A binder for this site on a Streptomyces DUF6082 family protein faced a mixed chemical problem. The largely helical surface placed aliphatic and aromatic side chains near charges of both signs, so a partner had to cover nonpolar groups while accommodating polar ones that are costly to take out of water.

The target sequence was: MQLLKANQLICTLSLRDRLGFVRDGDLPFFASMVMSSDVCRRYWNRFGDLRAQEAEGNERAEHFTRVLDQAARSHPQAQTTAA

The starting antibody Fv was: VH: QVQLVQSGAEVKKPGSSVKVSCKASGGTFSNSIISWVRQAPGQGLEWMGGIIVSLGGTNYAQKFQGRVTITADESTSTAYMELSSLRSEDTAVYYCARGIGPRFGPAFGVWGQGTTVTVSS VL: QSVLTQPPSVSEAPRQRVTISCSGSSSDFEDASVNWYQQLPGKAPKLLIYYNNKRASGVSDRFSGSKSGTSASLAISGLQSEDEADYYCAAYDRSRNENVFGGGTQLTVL

Structure prediction before any mutation:
Amino acid sequence: MQLLKANQLICTLSLRDRLGFVRDGDLPFFASMVMSSDVCRRYWNRFGDLRAQEAEGNERAEHFTRVLDQAARSHPQAQTTAA
Amino acid sequence: QVQLVQSGAEVKKPGSSVKVSCKASGGTFSNSIISWVRQAPGQGLEWMGGIIVSLGGTNYAQKFQGRVTITADESTSTAYMELSSLRSEDTAVYYCARGIGPRFGPAFGVWGQGTTVTVSS
Amino acid sequence: QSVLTQPPSVSEAPRQRVTISCSGSSSDFEDASVNWYQQLPGKAPKLLIYYNNKRASGVSDRFSGSKSGTSASLAISGLQSEDEADYYCAAYDRSRNENVFGGGTQLTVL
Repeated sequence: MQLLKANQLICTLSLRDRLGFVRDGDLPFFASMVMSSDVCRRYWNRFGDLRAQEAEGNERAEHFTRVLDQAARSHPQAQTTAA
Repeated sequence: QVQLVQSGAEVKKPGSSVKVSCKASGGTFSNSIISWVRQAPGQGLEWMGGIIVSLGGTNYAQKFQGRVTITADESTSTAYMELSSLRSEDTAVYYCARGIGPRFGPAFGVWGQGTTVTVSS
Repeated sequence: QSVLTQPPSVSEAPRQRVTISCSGSSSDFEDASVNWYQQLPGKAPKLLIYYNNKRASGVSDRFSGSKSGTSASLAISGLQSEDEADYYCAAYDRSRNENVFGGGTQLTVL
């Protein structure tokens, strides 16, 4: 259930990014908000490499996955959400 | 129309905590980001932090890290900001703002009316 | 620390045009969207401009925004007494992972 919500959120952000609705300087903010969620970081641990493989050969998709991966890795003080 | 309605004014002693509510009506609350912005008397706007509602992720401005807690309750469409260890310089108007919905704009498009918090002995 | 710098005040006569600048201190702001807010006396802020130059719904076309590099500008043409307010720019500061506001500009219509 929660991993499905994380996938939906990340796919929505990916679609908006590919359509040009997310400026490059703004993507790190959205990525940071998404990856502040423990559920989204767990999703990325499980599926992030697959998404990176699927992005190969597409510059925009590669940029997207790098930014999200960096946000997930750099979340140093993540409090595990209790609920 | 989307509206954000905040709880009423608070008078607090130094060292205590305050919790301000922000109830959303109209529009989608899920997948939105609710931010909190404060304004001390005669001063400018200061972003405190935000929450991505559906999954509970939060980011806080470094200045408030450790003193601020932002939460949300999807069942009541209400966000909360709690500021602890209050000092006189925390006297301000506190605004909630809905900035980023499912279609991800960076701007704060809808603002609450503000909640005055006065910290005095 | 990235700072958005605005002039503390600007003034201009009715029906004239005024510009309010917003300068970012870091190259990180070259790619960031700049937003502009109007705050009338005693009121909550109101979004005017997002994504550097797009007007929010219901905002008069007398308001326009632009951005070049780390500098952004809000222009108000056909000044009216109702435009007397404080104006704030805002952007995301990626180095600190936080949103920042400029210091605000008080507009006086003479």

All structures and outcomes described here were computed by a structure prediction model rather than measured, and real binding may differ. Residues are numbered sequentially along each chain. Antibody residues are marked heavy or light, and all others belong to the target. Each mutant was made from, and compared with, the best design up to that point, called the parent.

## Heavy I100L

The first substitution, heavy I100L, changed a CDR-H3 isoleucine that had no consistent contact with the target. The mutant was expected to be a much stronger binder and became the parent.

The leucine made no lasting contact either. Elsewhere, heavy L55 reached target A6, and the positive charge of heavy R103 no longer lay close to R16, although some contact with D26 was lost. Different branching may have adjusted the loop and eased repulsion, but the contacts did not clearly explain so large a gain.

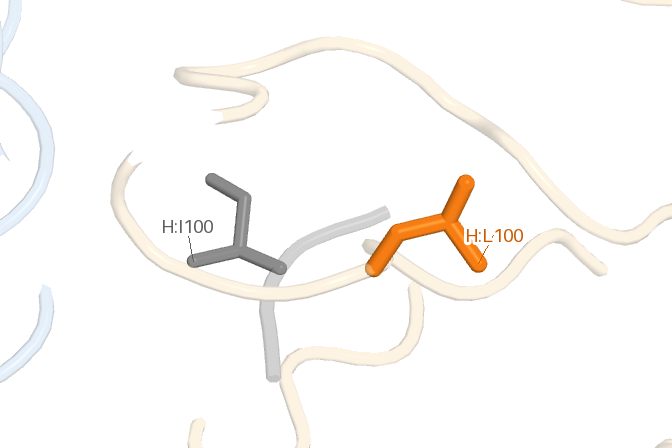
Heavy I100L is shown with the old binder laid onto the new pose, the old side chain gray and the new one orange; target residues, blue in close-ups, are too distant to appear here. The close-ups each come from a single predicted structure, whose polar contacts are dashed; the text counts only contacts that most of the models share.

## Light N99Y

In CDR-L3, light N99Y replaced an asparagine that only grazed target F29. A weaker binder was expected, and the parent was kept.

Despite its aromatic ring, the tyrosine found no stable partner on the target. Heavy P106 regained contact with D26, while light R94 lost its packing against P28. The added bulk apparently offered no direct benefit.

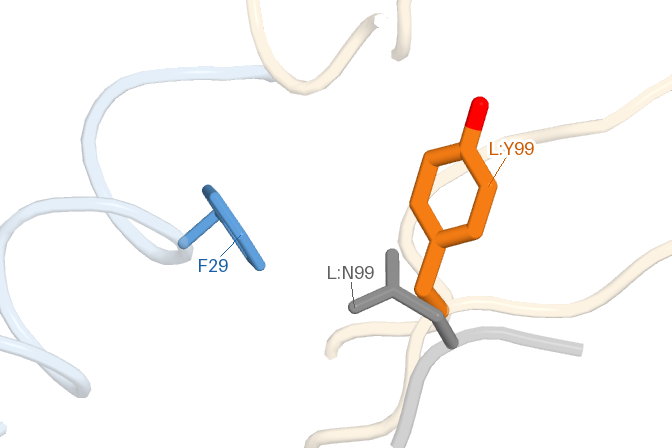
Light N99Y is shown with target F29.

## Heavy G105I

Heavy G105I introduced a branched side chain at a CDR-H3 glycine in marginal contact with target F30. This mutant was expected to be a weaker binder and was set aside.

The isoleucine only brushed R16 and F30. Heavy P106 settled against D26 and F30, but heavy I33 left F29, light R94 left P28, and heavy N59 lost its hydrogen bond to the S32 backbone. In this parent, accommodating the isoleucine seemed to cost more elsewhere than it returned locally.

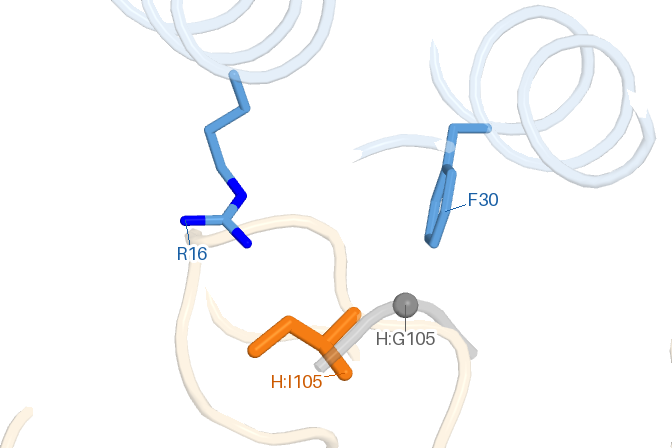
Heavy G105I is shown with target R16 and F30, the old binder laid onto the new pose.

## Heavy L55D

The CDR-H2 leucine changed by heavy L55D had rested against target K5 and A6. With aspartate there, the design was expected to be a much weaker binder, and the leucine stayed.

The complex could not be modelled reliably, so new contacts were unknown. Although K5 offered a possible charge partner, L9, M33 and V34 made the surroundings largely nonpolar, which probably disfavored a short carboxylate.

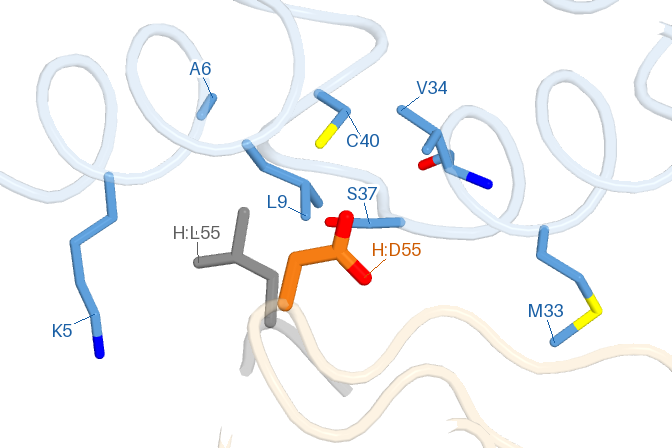
Heavy L55D is laid onto the parent's pose among target residues including K5, A6, L9 and V34.

## Heavy G50V

Heavy G50V placed valine at a CDR-H2 glycine lying just within reach of target M33. The expectation was a much weaker binder, so the parent stood.

No dependable binding arrangement emerged. Valine branches immediately beside the backbone, and that shape may have been hard to fit into the space next to M33.

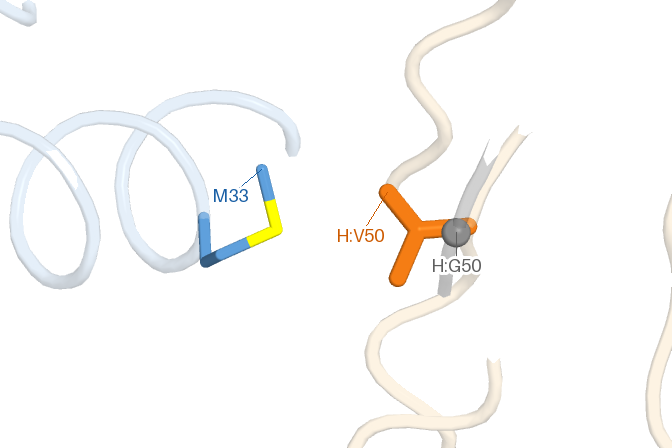
Heavy G50V is shown with target M33.

## Heavy I52D

Also in CDR-H2, heavy I52D replaced an isoleucine nestled against target L9, M33 and V34. The mutant was expected to be a far weaker binder and was not carried forward.

Its placement on the target was too uncertain to assign contacts. The substitution probably both removed hydrophobic packing and brought a charge against side chains unable to compensate for its loss of water.

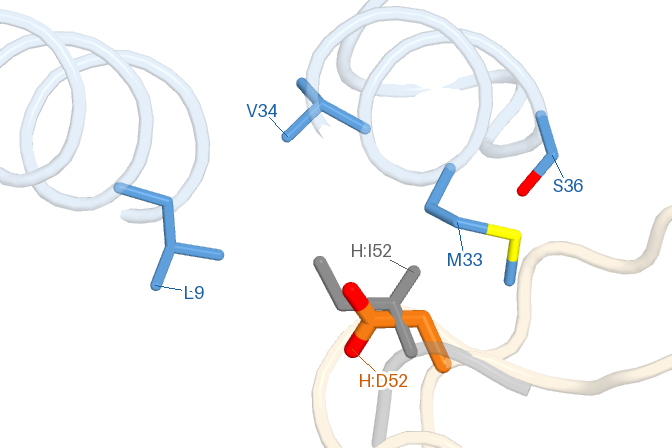
Heavy I52D is shown with target L9, M33, V34 and S36.

## Light Y51E

Light Y51E exchanged a CDR-L2 tyrosine, which lay against target R23, for glutamate. A much weaker binder was expected, and the tyrosine was retained.

The glutamate still contacted R23 but formed no salt bridge. Heavy P106 gained contact with D26, whereas heavy I33 lost F29 and heavy N59 lost its bond to the S32 backbone. A broad ring may have supported the arginine better, and nearby D26 may have repelled the new acid.

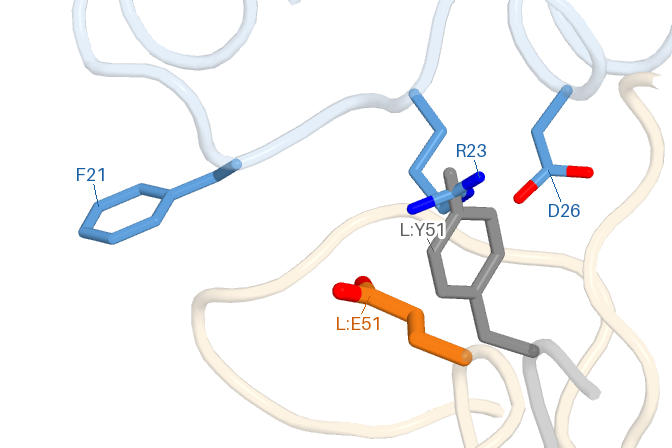
Light Y51E is shown with target F21, R23 and D26.

## Heavy G50S/L55I with light N52D/N99Y

This mutant combined heavy G50S/L55I with light N52D/N99Y. In the parent, heavy G50 skimmed target M33, heavy L55 contacted K5 and A6, light N52 in CDR-L2 had no regular partner, and light N99 grazed F29. The combination was expected to be a stronger binder, and all four substitutions passed into the new parent.

The antibody shifted on the target. Heavy S50 packed against M33, heavy I55 lay among L9, V34, S37 and C40, and light D52 formed a salt bridge with R23, while light Y99 remained unengaged. Heavy P102 gained L13 and contact with D26 increased, but heavy I33 lost F29 and heavy N59 stopped hydrogen bonding to S32. The CDR-H2 packing and the salt bridge were plausible contributors, though no substitution could be credited individually. Light N99Y, unfavorable alone, may simply have been carried along.

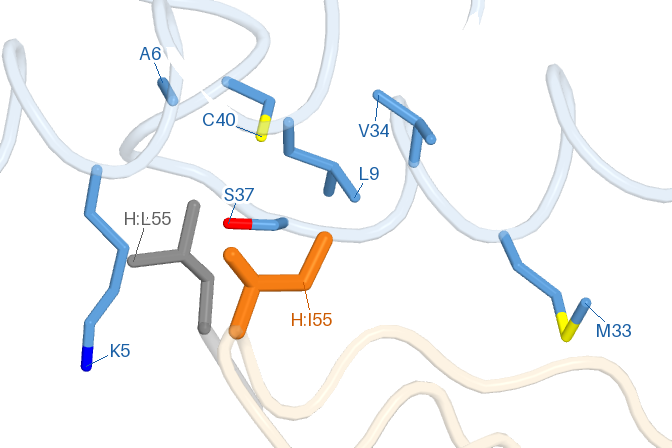
Heavy L55I is shown with target residues including L9, V34, S37 and C40.

## Heavy S50K/I52R with light D52K/R94G

Heavy S50K/I52R was made together with light D52K/R94G. Heavy S50 had contacted target M33, and heavy I52 had covered L9, M33 and V34. Light D52 had paired with R23, and light R94 in CDR-L3 had brushed D24 and G25. The result was expected to be a far weaker binder, leaving the parent unchanged.

The prediction gave no trustworthy complex. Long cationic side chains probably suited the hydrophobic patch poorly, and charge reversal beside R23 could have turned attraction into repulsion. These effects could not be separated from each other or from that of the glycine.

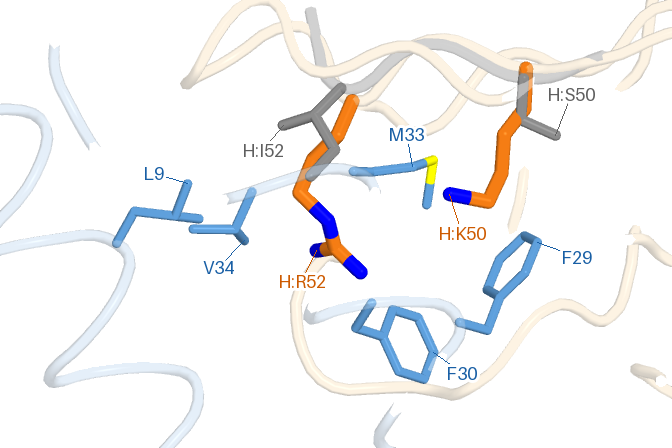
Heavy S50K/I52R is laid onto the parent's pose with target L9, F29, F30, M33 and V34.

## Light A32D

In CDR-L1, light A32D replaced an alanine in faint contact with target R23, G25 and D26. The mutant was expected to be a weaker binder and was dropped.

The new residue made a backbone hydrogen bond with R23, but its carboxylate sat close to D26. Heavy W47 and heavy N59 gained contact with F29, while CDR-H3 lost packing against L13, F21 and F30. Repulsion between the acids, along with those losses, likely outweighed the gains.

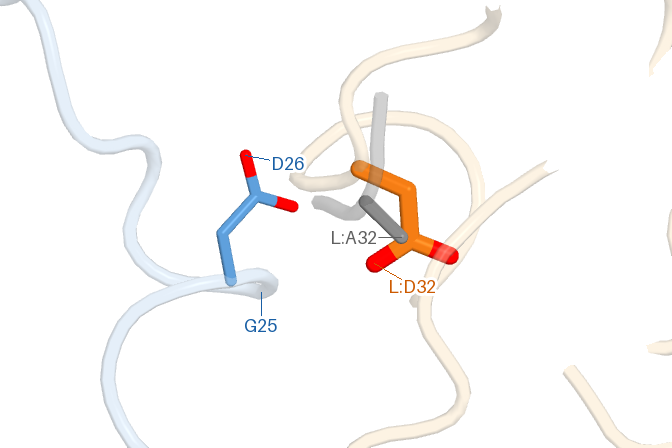
Light A32D is shown with target G25 and D26.

## Light S33D

Light S33D altered the neighboring serine, which engaged target D26 through backbone and side-chain hydrogen bonding. Here too a weaker binder was expected, and the parent was kept.

The aspartate packed against R23, formed a salt bridge with it and preserved the backbone bond to D26. However, it replaced the serine's side-chain bond with a like charge beside D26. CDR-H3 again lost packing at L13, F21 and F30, though heavy F104 gained L9 and T12. The salt bridge apparently did not repay the exchange of a hydrogen bond donor for a repelling group.

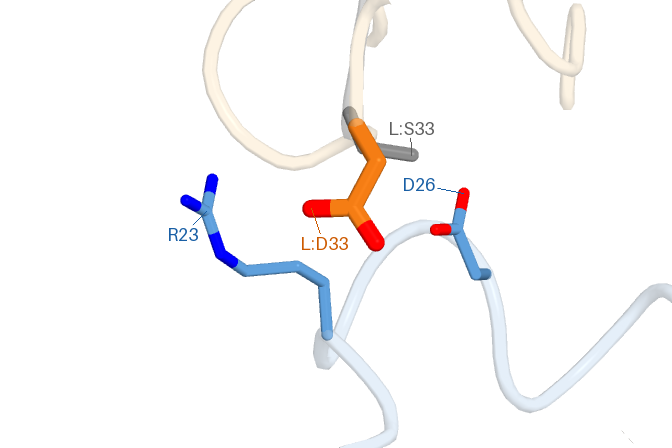
Light S33D is shown with target R23 and D26.

## Heavy G105I in the later parent

Heavy G105I was next made in the parent carrying the combined substitutions, where the glycine lightly touched target D26 and F30. This time the mutant was expected to be a stronger binder, and it became the parent.

The isoleucine itself only skimmed F21 and F30. Around it, heavy F104 gained packing against L9 and T12, and heavy P102 made a backbone hydrogen bond to R16. In exchange, heavy P102 left L13 and F30, and heavy R103 left F21. The benefit therefore seemed to arise from a reseated CDR-H3. The opposite outcome in the earlier parent suggested that it depended on the surrounding sequence and the shifted pose.

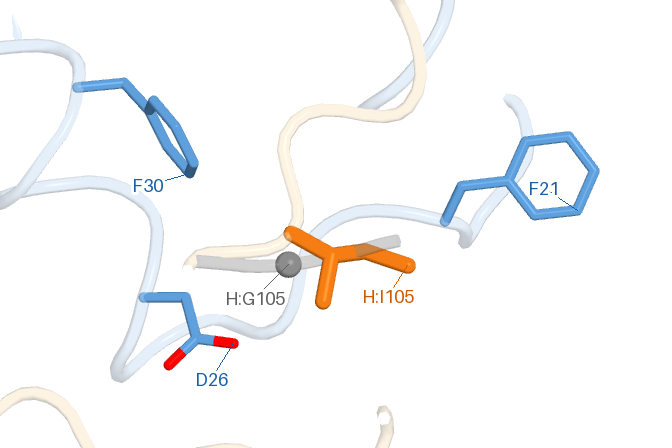
Heavy G105I is shown with target F21, D26 and F30.

## Heavy S50L

Heavy S50L enlarged a serine that now made only glancing contact with target F29 and M33. Leucine was expected to give a weaker binder, so the serine remained.

The leucine packed against both residues, and heavy W47 and light Y99 also reached F29. However, heavy N59 lost M33, and heavy P102 and heavy F104 lost their interactions with R16. Together with the valine result, this suggested that the position had little room and that bulk there displaced other contacts.

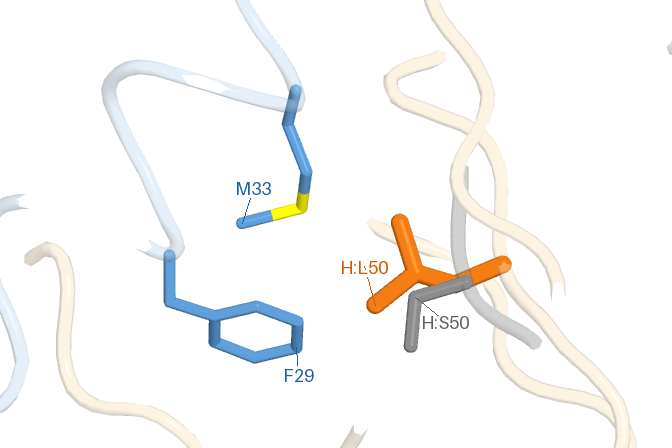
Heavy S50L is shown with target F29 and M33.

## Light N97Y

Light N97Y replaced a CDR-L3 asparagine that was hydrogen bonded to target S32. The mutant was expected to bind about as well as the parent and was not adopted.

The tyrosine made no persistent contact, but heavy N59 took up a hydrogen bond to S32. Light R94 gained P28, while light D31 came near the like charge of D24. These gains and losses may have roughly cancelled.

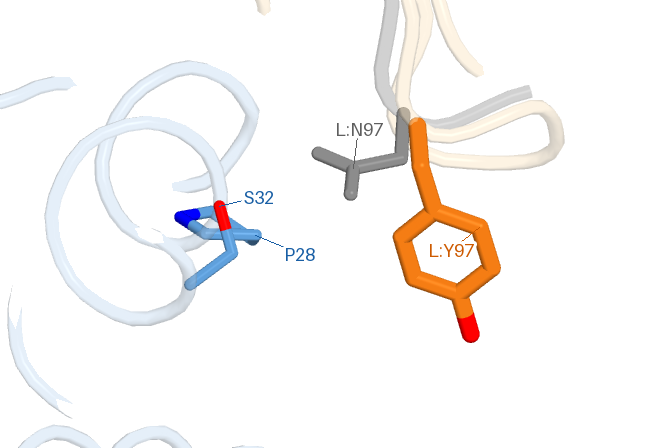
Light N97Y is shown with target P28 and S32.

## Heavy I105V

Heavy I105V shortened the CDR-H3 isoleucine that skimmed target F21 and F30. Expected binding was essentially unchanged, and the parent was retained.

Valine kept a slight contact with F30 alone, and no changes appeared elsewhere. Both residues branch next to the backbone, so their influence on loop shape may have mattered more than their reach.

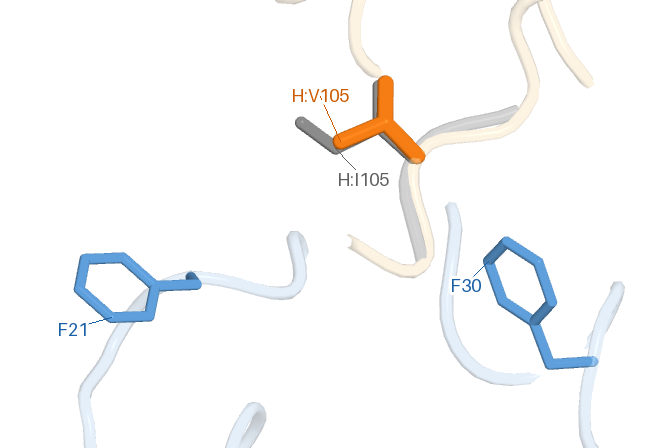
Heavy I105V is shown with target F21 and F30.

## The final design and the target's preferences

The best design carried heavy G50S/L55I/I100L/G105I and light N52D/N99Y. It had a confidently modelled interface and was expected to be a much stronger binder than the starting antibody.

Its sequence was: VH: QVQLVQSGAEVKKPGSSVKVSCKASGGTFSNSIISWVRQAPGQGLEWMGSIIVSIGGTNYAQKFQGRVTITADESTSTAYMELSSLRSEDTAVYYCARGLGPRFIPAFGVWGQGTTVTVSS VL: QSVLTQPPSVSEAPRQRVTISCSGSSSDFEDASVNWYQQLPGKAPKLLIYYDNKRASGVSDRFSGSKSGTSASLAISGLQSEDEADYYCAAYDRSRNEYVFGGGTQLTVL

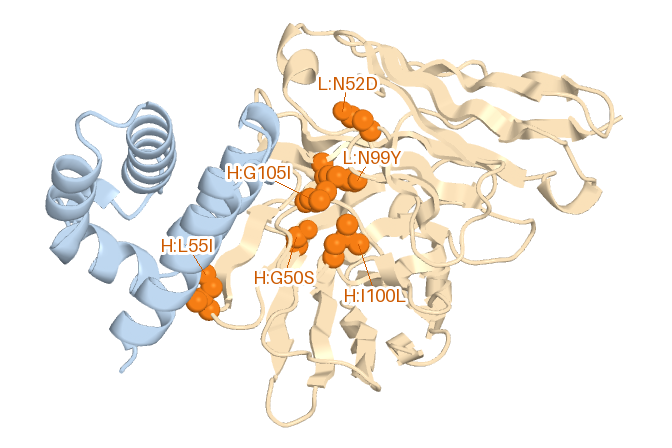
The final complex is shown with the target pale blue, the binder pale orange and the side chains that differ from the start as orange spheres.

On the heavy chain, the predictions favored aliphatic side chains at positions 52 and 55 over the target patch around L9, M33 and V34, with a small residue at heavy 50. In CDR-H3, the ring of heavy F104 covered L9, T12, L13, R16 and F30, and heavy P106 met D26, F29 and F30, although neither was varied. Leucine at heavy 100 and, in the later parent, isoleucine or valine at heavy 105 appeared to help indirectly.

On the light chain, they favored tyrosine at position 51 against target R23 and a neutral hydrogen bond donor at light 33 facing D26. An acid at light 52 paired with R23, though it was never tested alone. Light Y92, also unvaried, covered P28 and F29, while the hydrogen bond from light 97 seemed dispensable. The predictions disfavored charges against the hydrophobic patch, bulk at heavy 50, and acids at light 32, 33 or 51, where a carboxylate near R23 also lay near D26.